# Side-chain swaps in a nanobody against a Lysinibacillus peptidylprolyl isomerase

The target is a peptidylprolyl isomerase from Lysinibacillus: MKKLLFFMFFTVFLFTACHSSTLSITEIEVVPDKVQKAMDEKSTLQLLNVVDQDVSYIVFRSKGTVTVDLETQNNTITIKLDVTNEQDNAIKQHVYKLTLEPHHDTIDIQINGKSTSIDLVTGI

The starting nanobody, numbered sequentially rather than by an antibody scheme: QVQLQESGGGLVQAGGSLRLSCAASGRTRSIKVMGWFRQAPGKEREFVAAVNKRSGSTYYADSVKGRFTISRDNAKNTVFLQMNSLKPEDTAVYYCAGTVFGVSLDNERNWAYWGKGTQVTVSS

Co-folded model of the target and the binder:
Amino acid sequence: MKKLLFFMFFTVFLFTACHSSTLSITEIEVVPDKVQKAMDEKSTLQLLNVVDQDVSYIVFRSKGTVTVDLETQNNTITIKLDVTNEQDNAIKQHVYKLTLEPHHDTIDIQINGKSTSIDLVTGI
Amino acid sequence: QVQLQESGGGLVQAGGSLRLSCAASGRTRSIKVMGWFRQAPGKEREFVAAVNKRSGSTYYADSVKGRFTISRDNAKNTVFLQMNSLKPEDTAVYYCAGTVFGVSLDNERNWAYWGKGTQVTVSS
């Protein structure tokens, strides 16, 4: 009885303690409805912040093949977008889900190593 | 949802002082930077001042440096703009604004949340 209760209590505490928001970036194929409704078709680079969540979406429109990487230093997040094979003329829409840590308050979005301005920041 | 509520606007003589307040309410956790823009009749909206809520770092347009001071009260989720040595050219509607990252602060398109504005009139 005591050993089983101790094990259950310890296990539950460990599982709840492992829940944390960590910095990550993932390309998504299924775009949430509220993100889709707020997309600006004229923007090359748009950031959409979800109200009262540690989640933002980045919408990037580009020719070619795009890969994404993520770096952090102190309170700054750097998003690295690498574009290749631009000879393909079709413009493709890429949507990234960015999960944030609470202390991150500065972002640098780089396209092929060059810091690039965000065209529009939207709250959703 | 996020609501930004300005107060403290009014009529003041040149050389006088006025203090604006902006209270943020609702789901404000993602707002990392708060600040002020202003728009005089017939002119584009322009940046005035900003403060990073975590670090306390402040930023000012050149036209207001030394005369205006931005400050914060994070416990009340409020920012203040102390305006001293007011000039007739400071006459404008002053808007409180909030955003998720401290990037390109002078570009109004990089601010996600906006108040309705408060009128400041500086008479000769």

Nothing here is measured; all structures and outcomes are computed predictions.

## Round 1: F101W and G102I

I can only afford variants that improve binding. Does F101W with G102I qualify?

It doesn't; predicted binding drops sharply. In CDR3, Phe101 nestles against the target's Leu47, Leu100 and Asp105 through Ile107. Tryptophan keeps these partners and adds others, while Ile102 retains glycine's backbone bond to target Asp105. However, binder Ser30, Arg54 and Tyr113 lose hydrogen bonds, so the added bulk may unsettle neighbouring loops. The starting design remains the parent, the best design so far.

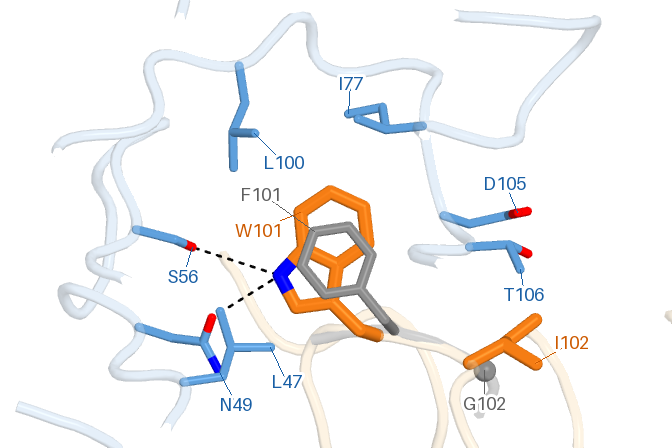
F101W and G102I near target Leu47, Leu100 and Asp105, with old side chains gray, new ones orange and target residues blue. These views use one predicted model apiece and draw its polar contacts as dashes; the text counts only contacts that most of the models share.

## Round 2: V33I, T99V and E108P

I need something at least as good as the parent. Do V33I, T99V and E108P clear that bar?

No, the variant is predicted to fall short and is dropped. Binder Ile33 and Val99 only graze the target, and position 108 makes no lasting contact before or after. Elsewhere, contacts come and go, with binder Phe101 leaving target Leu47, but they reveal no clear cause.

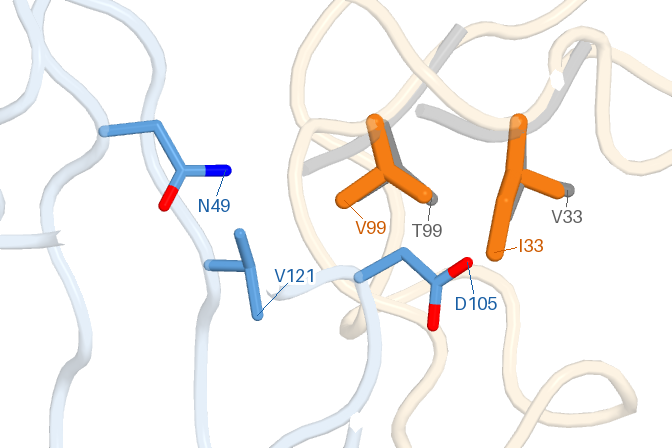
T99V and V33I beside target Asn49, Asp105 and Val121.

## Round 3: R29H and F101Q

Could R29H and F101Q give the binder a tighter hold?

No, the modelled hold is far looser, and the parent stays. The swaps remove the CDR1 arginine that pairs with target Asp54 and put a polar amide where Phe101 meets largely hydrophobic partners. Either could hurt, but the variant cannot be placed reliably, so its contacts are unknown.

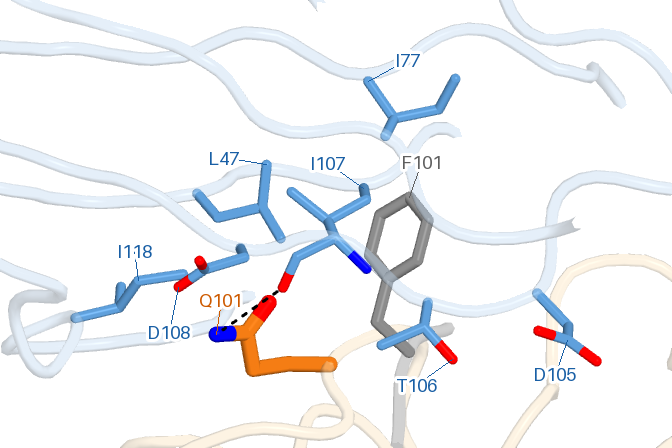
F101Q among target Leu47, Ile77 and Ile107.

## Round 4: N52Q, T99V and N110R

Could you tell me whether N52Q, T99V and N110R weaken or strengthen the grip?

They weaken it greatly in the prediction and are discarded. In the parent, Asn52 of CDR2 hydrogen-bonds to target Asp105, and Asn110 of CDR3 to the backbone of target Ile118. No trustworthy arrangement emerges for the variant, leaving the loss unexplained.

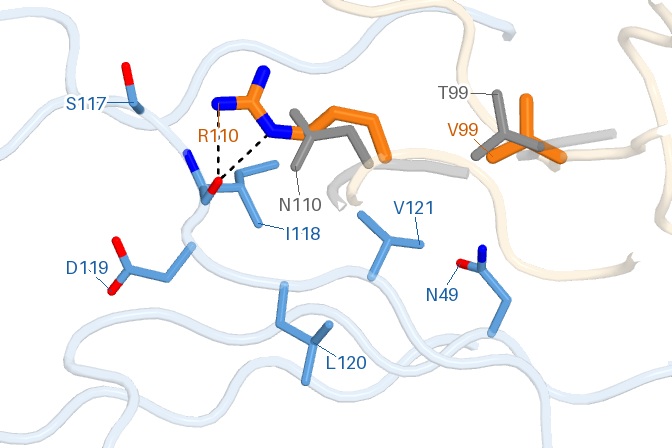
N110R and T99V near target Asn49, Ile118 and Val121.

## Round 5: R54Q, F101L and R109K

After R54Q, F101L and R109K, does the nanobody bind more or less avidly?

Much less avidly, the prediction suggests, so the parent stands. Its Arg54 and Arg109 form salt bridges with target Asp105 and Asp40, respectively. Glutamine lacks the charge, lysine has less reach, and leucine is smaller than Phe101. Any of these might matter, since the variant's placement is uncertain.

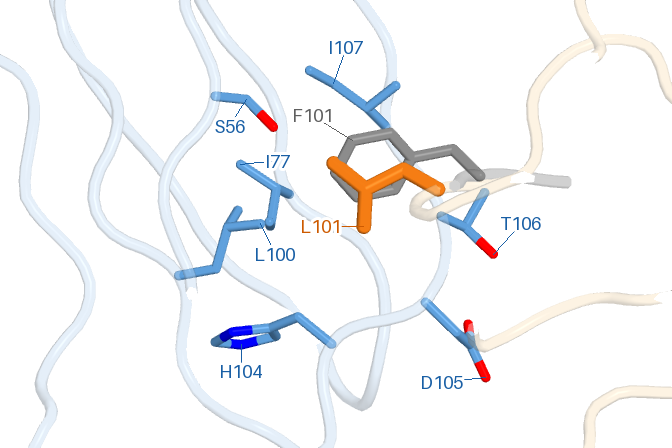
F101L among target Ile77, Leu100 and Ile107.

## Round 6: R27H, S30G and N110G

Would R27H, S30G and N110G make the binder better?

Probably not; predicted binding looks unchanged, and the parent is retained. His27 lies against target Asp52 as arginine does. The glycines give up hydrogen bonds to target Asn49 and Ile118, perhaps offset by gains such as a backbone bond between binder Ala112 and target Gly123.

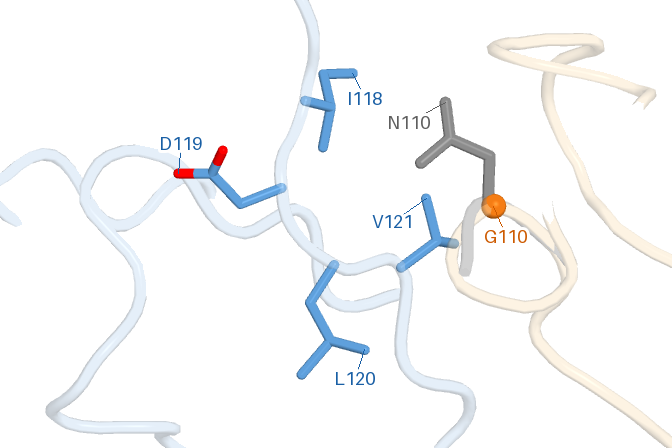
N110G beside target Ile118 through Val121.

## Round 7: R29Y, S30K and F101K

My budget covers only improvements in binding. Do R29Y, S30K and F101K qualify?

They don't; computed binding falls steeply, and none is kept. They replace the side chains that bond to target Asp54 and Asn49 and introduce a charge at the hydrophobic Phe101 site. Burying lysine is probably costly, though there is no dependable structure to confirm it.

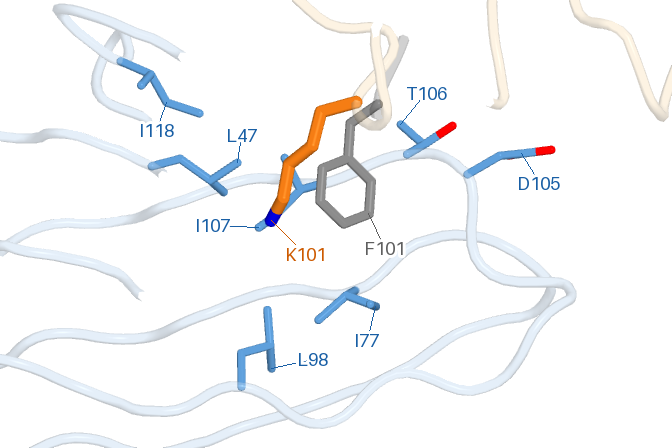
F101K, laid onto the parent's pose, among target Leu47, Ile77 and Ile107.

## Round 8: V100H and R109Y

Is a variant with V100H and R109Y at least as good as the parent?

No, it is predicted to fall far short and is set aside. In the parent, Val100 rests on target Asn49, while Arg109 pairs with target Asp40 and lies along the strand at Leu120 and Val121. Tyrosine cannot supply that charge, but with no settled binding mode, neither swap can be singled out.

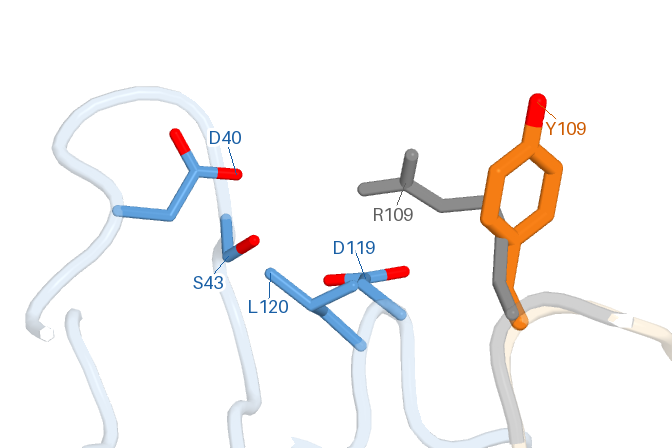
R109Y near target Asp40, Asp119 and Leu120.

## Round 9: R27Y and S30G

Could R27Y and S30G tighten the hold on the target?

Yes, the modelled hold is tighter, and this becomes the parent. In CDR1, Tyr27 keeps arginine's contact with target Asp52 and also covers Val51, a plausible partner for an aromatic ring. Gly30 forfeits serine's hydrogen bond to target Asn49. The added packing may explain the gain, although the swaps are not separated here.

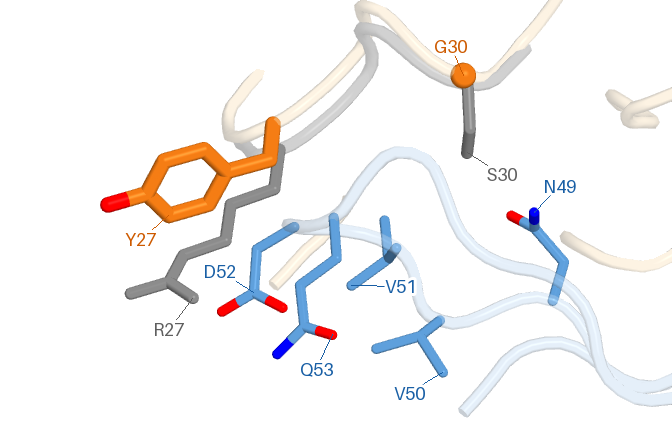
R27Y and S30G beside target Asn49, Val51 and Asp52.

## Round 10: N52I, F101I and R109L

Would you say N52I, F101I and R109L weaken or strengthen the grip?

They weaken the predicted grip severely and go no further. Ile52 and Leu109 cannot reproduce the parent's polar side-chain bonds to target Asp105 and Asp40, and Ile101 lacks phenylalanine's broad ring. These are only likely causes, because the variant finds no convincing position on the target.

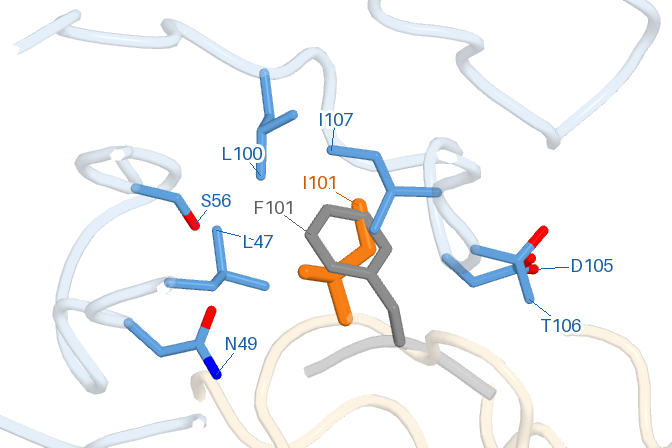
F101I among target Leu47, Leu100 and Ile107.

## Round 11: N110H

After N110H, is binding more or less avid?

Less avid, according to the prediction, so the parent is unchanged. Histidine preserves asparagine's contacts with target Val121 and the Ile118 backbone, and adds packing against Ile118. The cost may lie farther away, where binder Val2, Val103 and Tyr113 lose interactions with target Val51, Ile107 and Asn49, respectively.

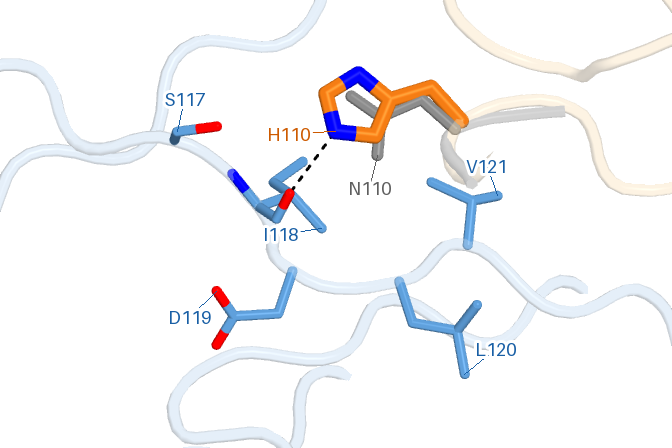
N110H beside target Ser117 through Val121.

## Round 12: N52R, T99V and N110H

Would N52R, T99V and N110H improve the binder?

Probably, yes; predicted binding rises, and all three enter the parent. Where Asn52 offers a hydrogen bond to target Asp105, arginine forms a salt bridge, bonds to its backbone and reaches Thr106. Binder Arg54 meanwhile gives up its own bridge to that aspartate. Val99 remains peripheral, and His110 keeps asparagine's contacts. Since N110H alone is unfavourable, the gain seems to need one or both companions, with Arg52 the likeliest contributor.

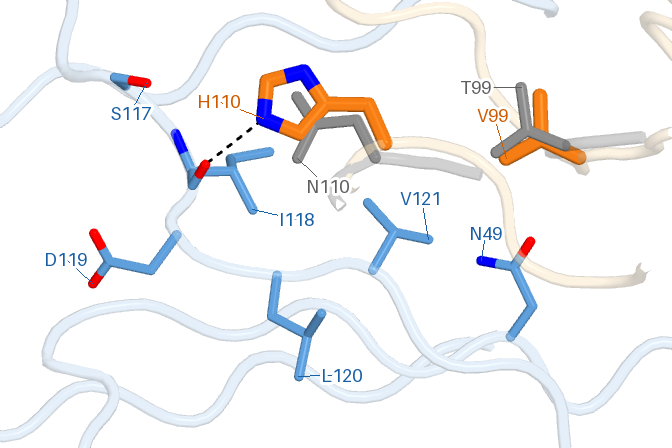
N110H and T99V near target Asn49, Ile118 and Val121.

## Round 13: K32R

I can fund only stronger binders. Does K32R qualify?

It doesn't; computed binding is flat, so Lys32 stays in CDR1. Both side chains donate hydrogen bonds to the target's loop backbone at Glu101 and His104. Their packing differs somewhat, but either long, positive residue appears to serve.

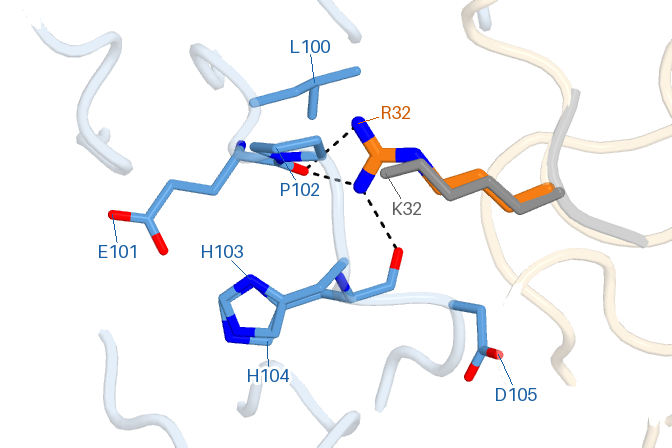
K32R against target Leu100 through Asp105.

## Round 14: G30S

I need to match the parent at minimum. Does G30S clear that bar?

Yes, it is predicted to surpass the parent and replaces it. Gly30 merely brushes target Val51, whereas serine sits against it and hydrogen-bonds to target Asp54. In the starting design, this serine bonds to target Asn49 instead, so its value may depend on the surrounding swaps.

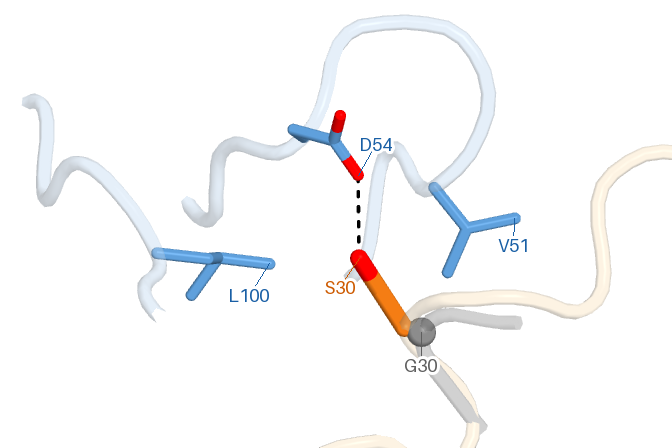
G30S near target Val51, Asp54 and Leu100.

## Round 15: V100I

Could V100I give a tighter hold?

No, the expected hold stays similar, and Val100 is kept. Isoleucine preserves the backbone bond to target Asn49 and the packing against Asn49 and Leu100. It also reaches target Val51, with no evident benefit.

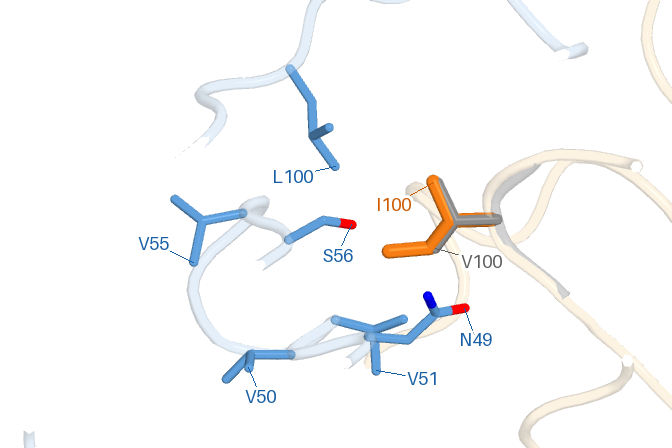
V100I among target Asn49, Val51 and Leu100.

## Round 16: V99T and G102R

Can you advise whether V99T and G102R weaken or strengthen the grip?

They weaken the computed grip considerably, and neither is adopted. Thr99 is as marginal at the interface as valine. Arg102 keeps glycine's backbone bonds to target Asp105 and Ile107 but adds nothing, while binder Lys32, Arg52 and Val100 lose interactions. A large side chain at 102 may crowd its neighbours, consistent with round 1, though neither round isolates it.

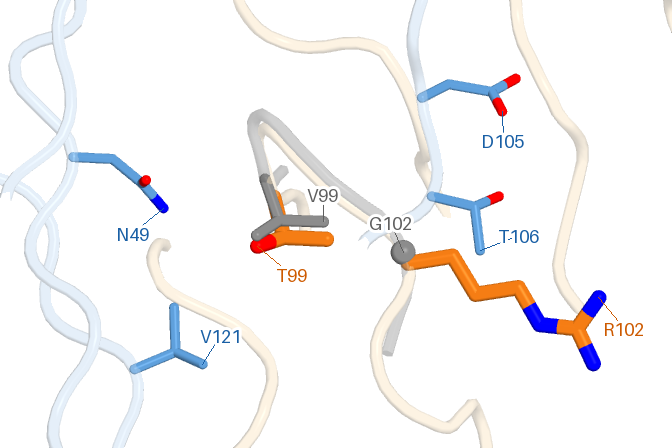
G102R and V99T near target Asn49, Asp105 and Thr106.

## What this target wants from a binder

The best design comes from round 14, carries R27Y, N52R, T99V and N110H, and is predicted to bind far better than the start: QVQLQESGGGLVQAGGSLRLSCAASGYTRSIKVMGWFRQAPGKEREFVAAVRKRSGSTYYADSVKGRFTISRDNAKNTVFLQMNSLKPEDTAVYYCAGVVFGVSLDNERHWAYWGKGTQVTVSS

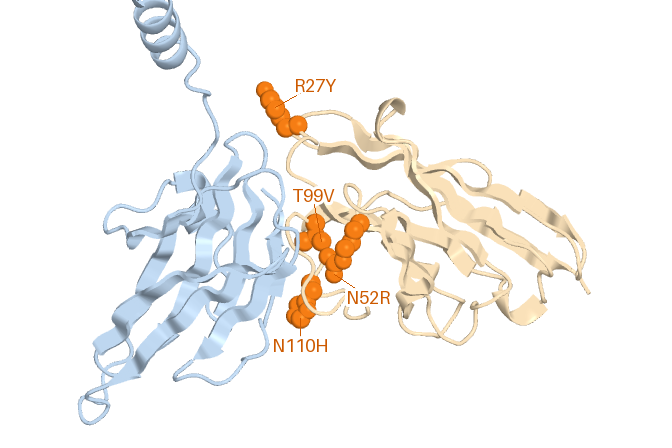
The whole final complex, with the target pale blue, the binder pale orange and side chains that differ from the start as orange spheres.

The predictions favor a CDR3 that sets Phe101 among target Ile77, Leu98, Leu100 and Ile107, with Gly102 pairing backbone to backbone alongside. Binder Arg109, Ala112 and Tyr113 engage the target's C-terminal stretch, and position 100 accepts valine or isoleucine.

Around that core, they favor positive side chains at binder positions 32 and 52, facing the target's loop backbone and Asp105. Near target Val51 and Asp54, they favor an aromatic residue at binder position 27, a retained Arg29 and serine at 30. Among the gains, only Ser30 is isolated, and Val99 and His110 have no demonstrated benefit of their own.

The predictions argue against replacing Phe101 or Arg109, or enlarging Gly102. Every such variant fares far worse, although each carries other swaps too. They also discourage adding local contacts at the expense of those elsewhere in the interface.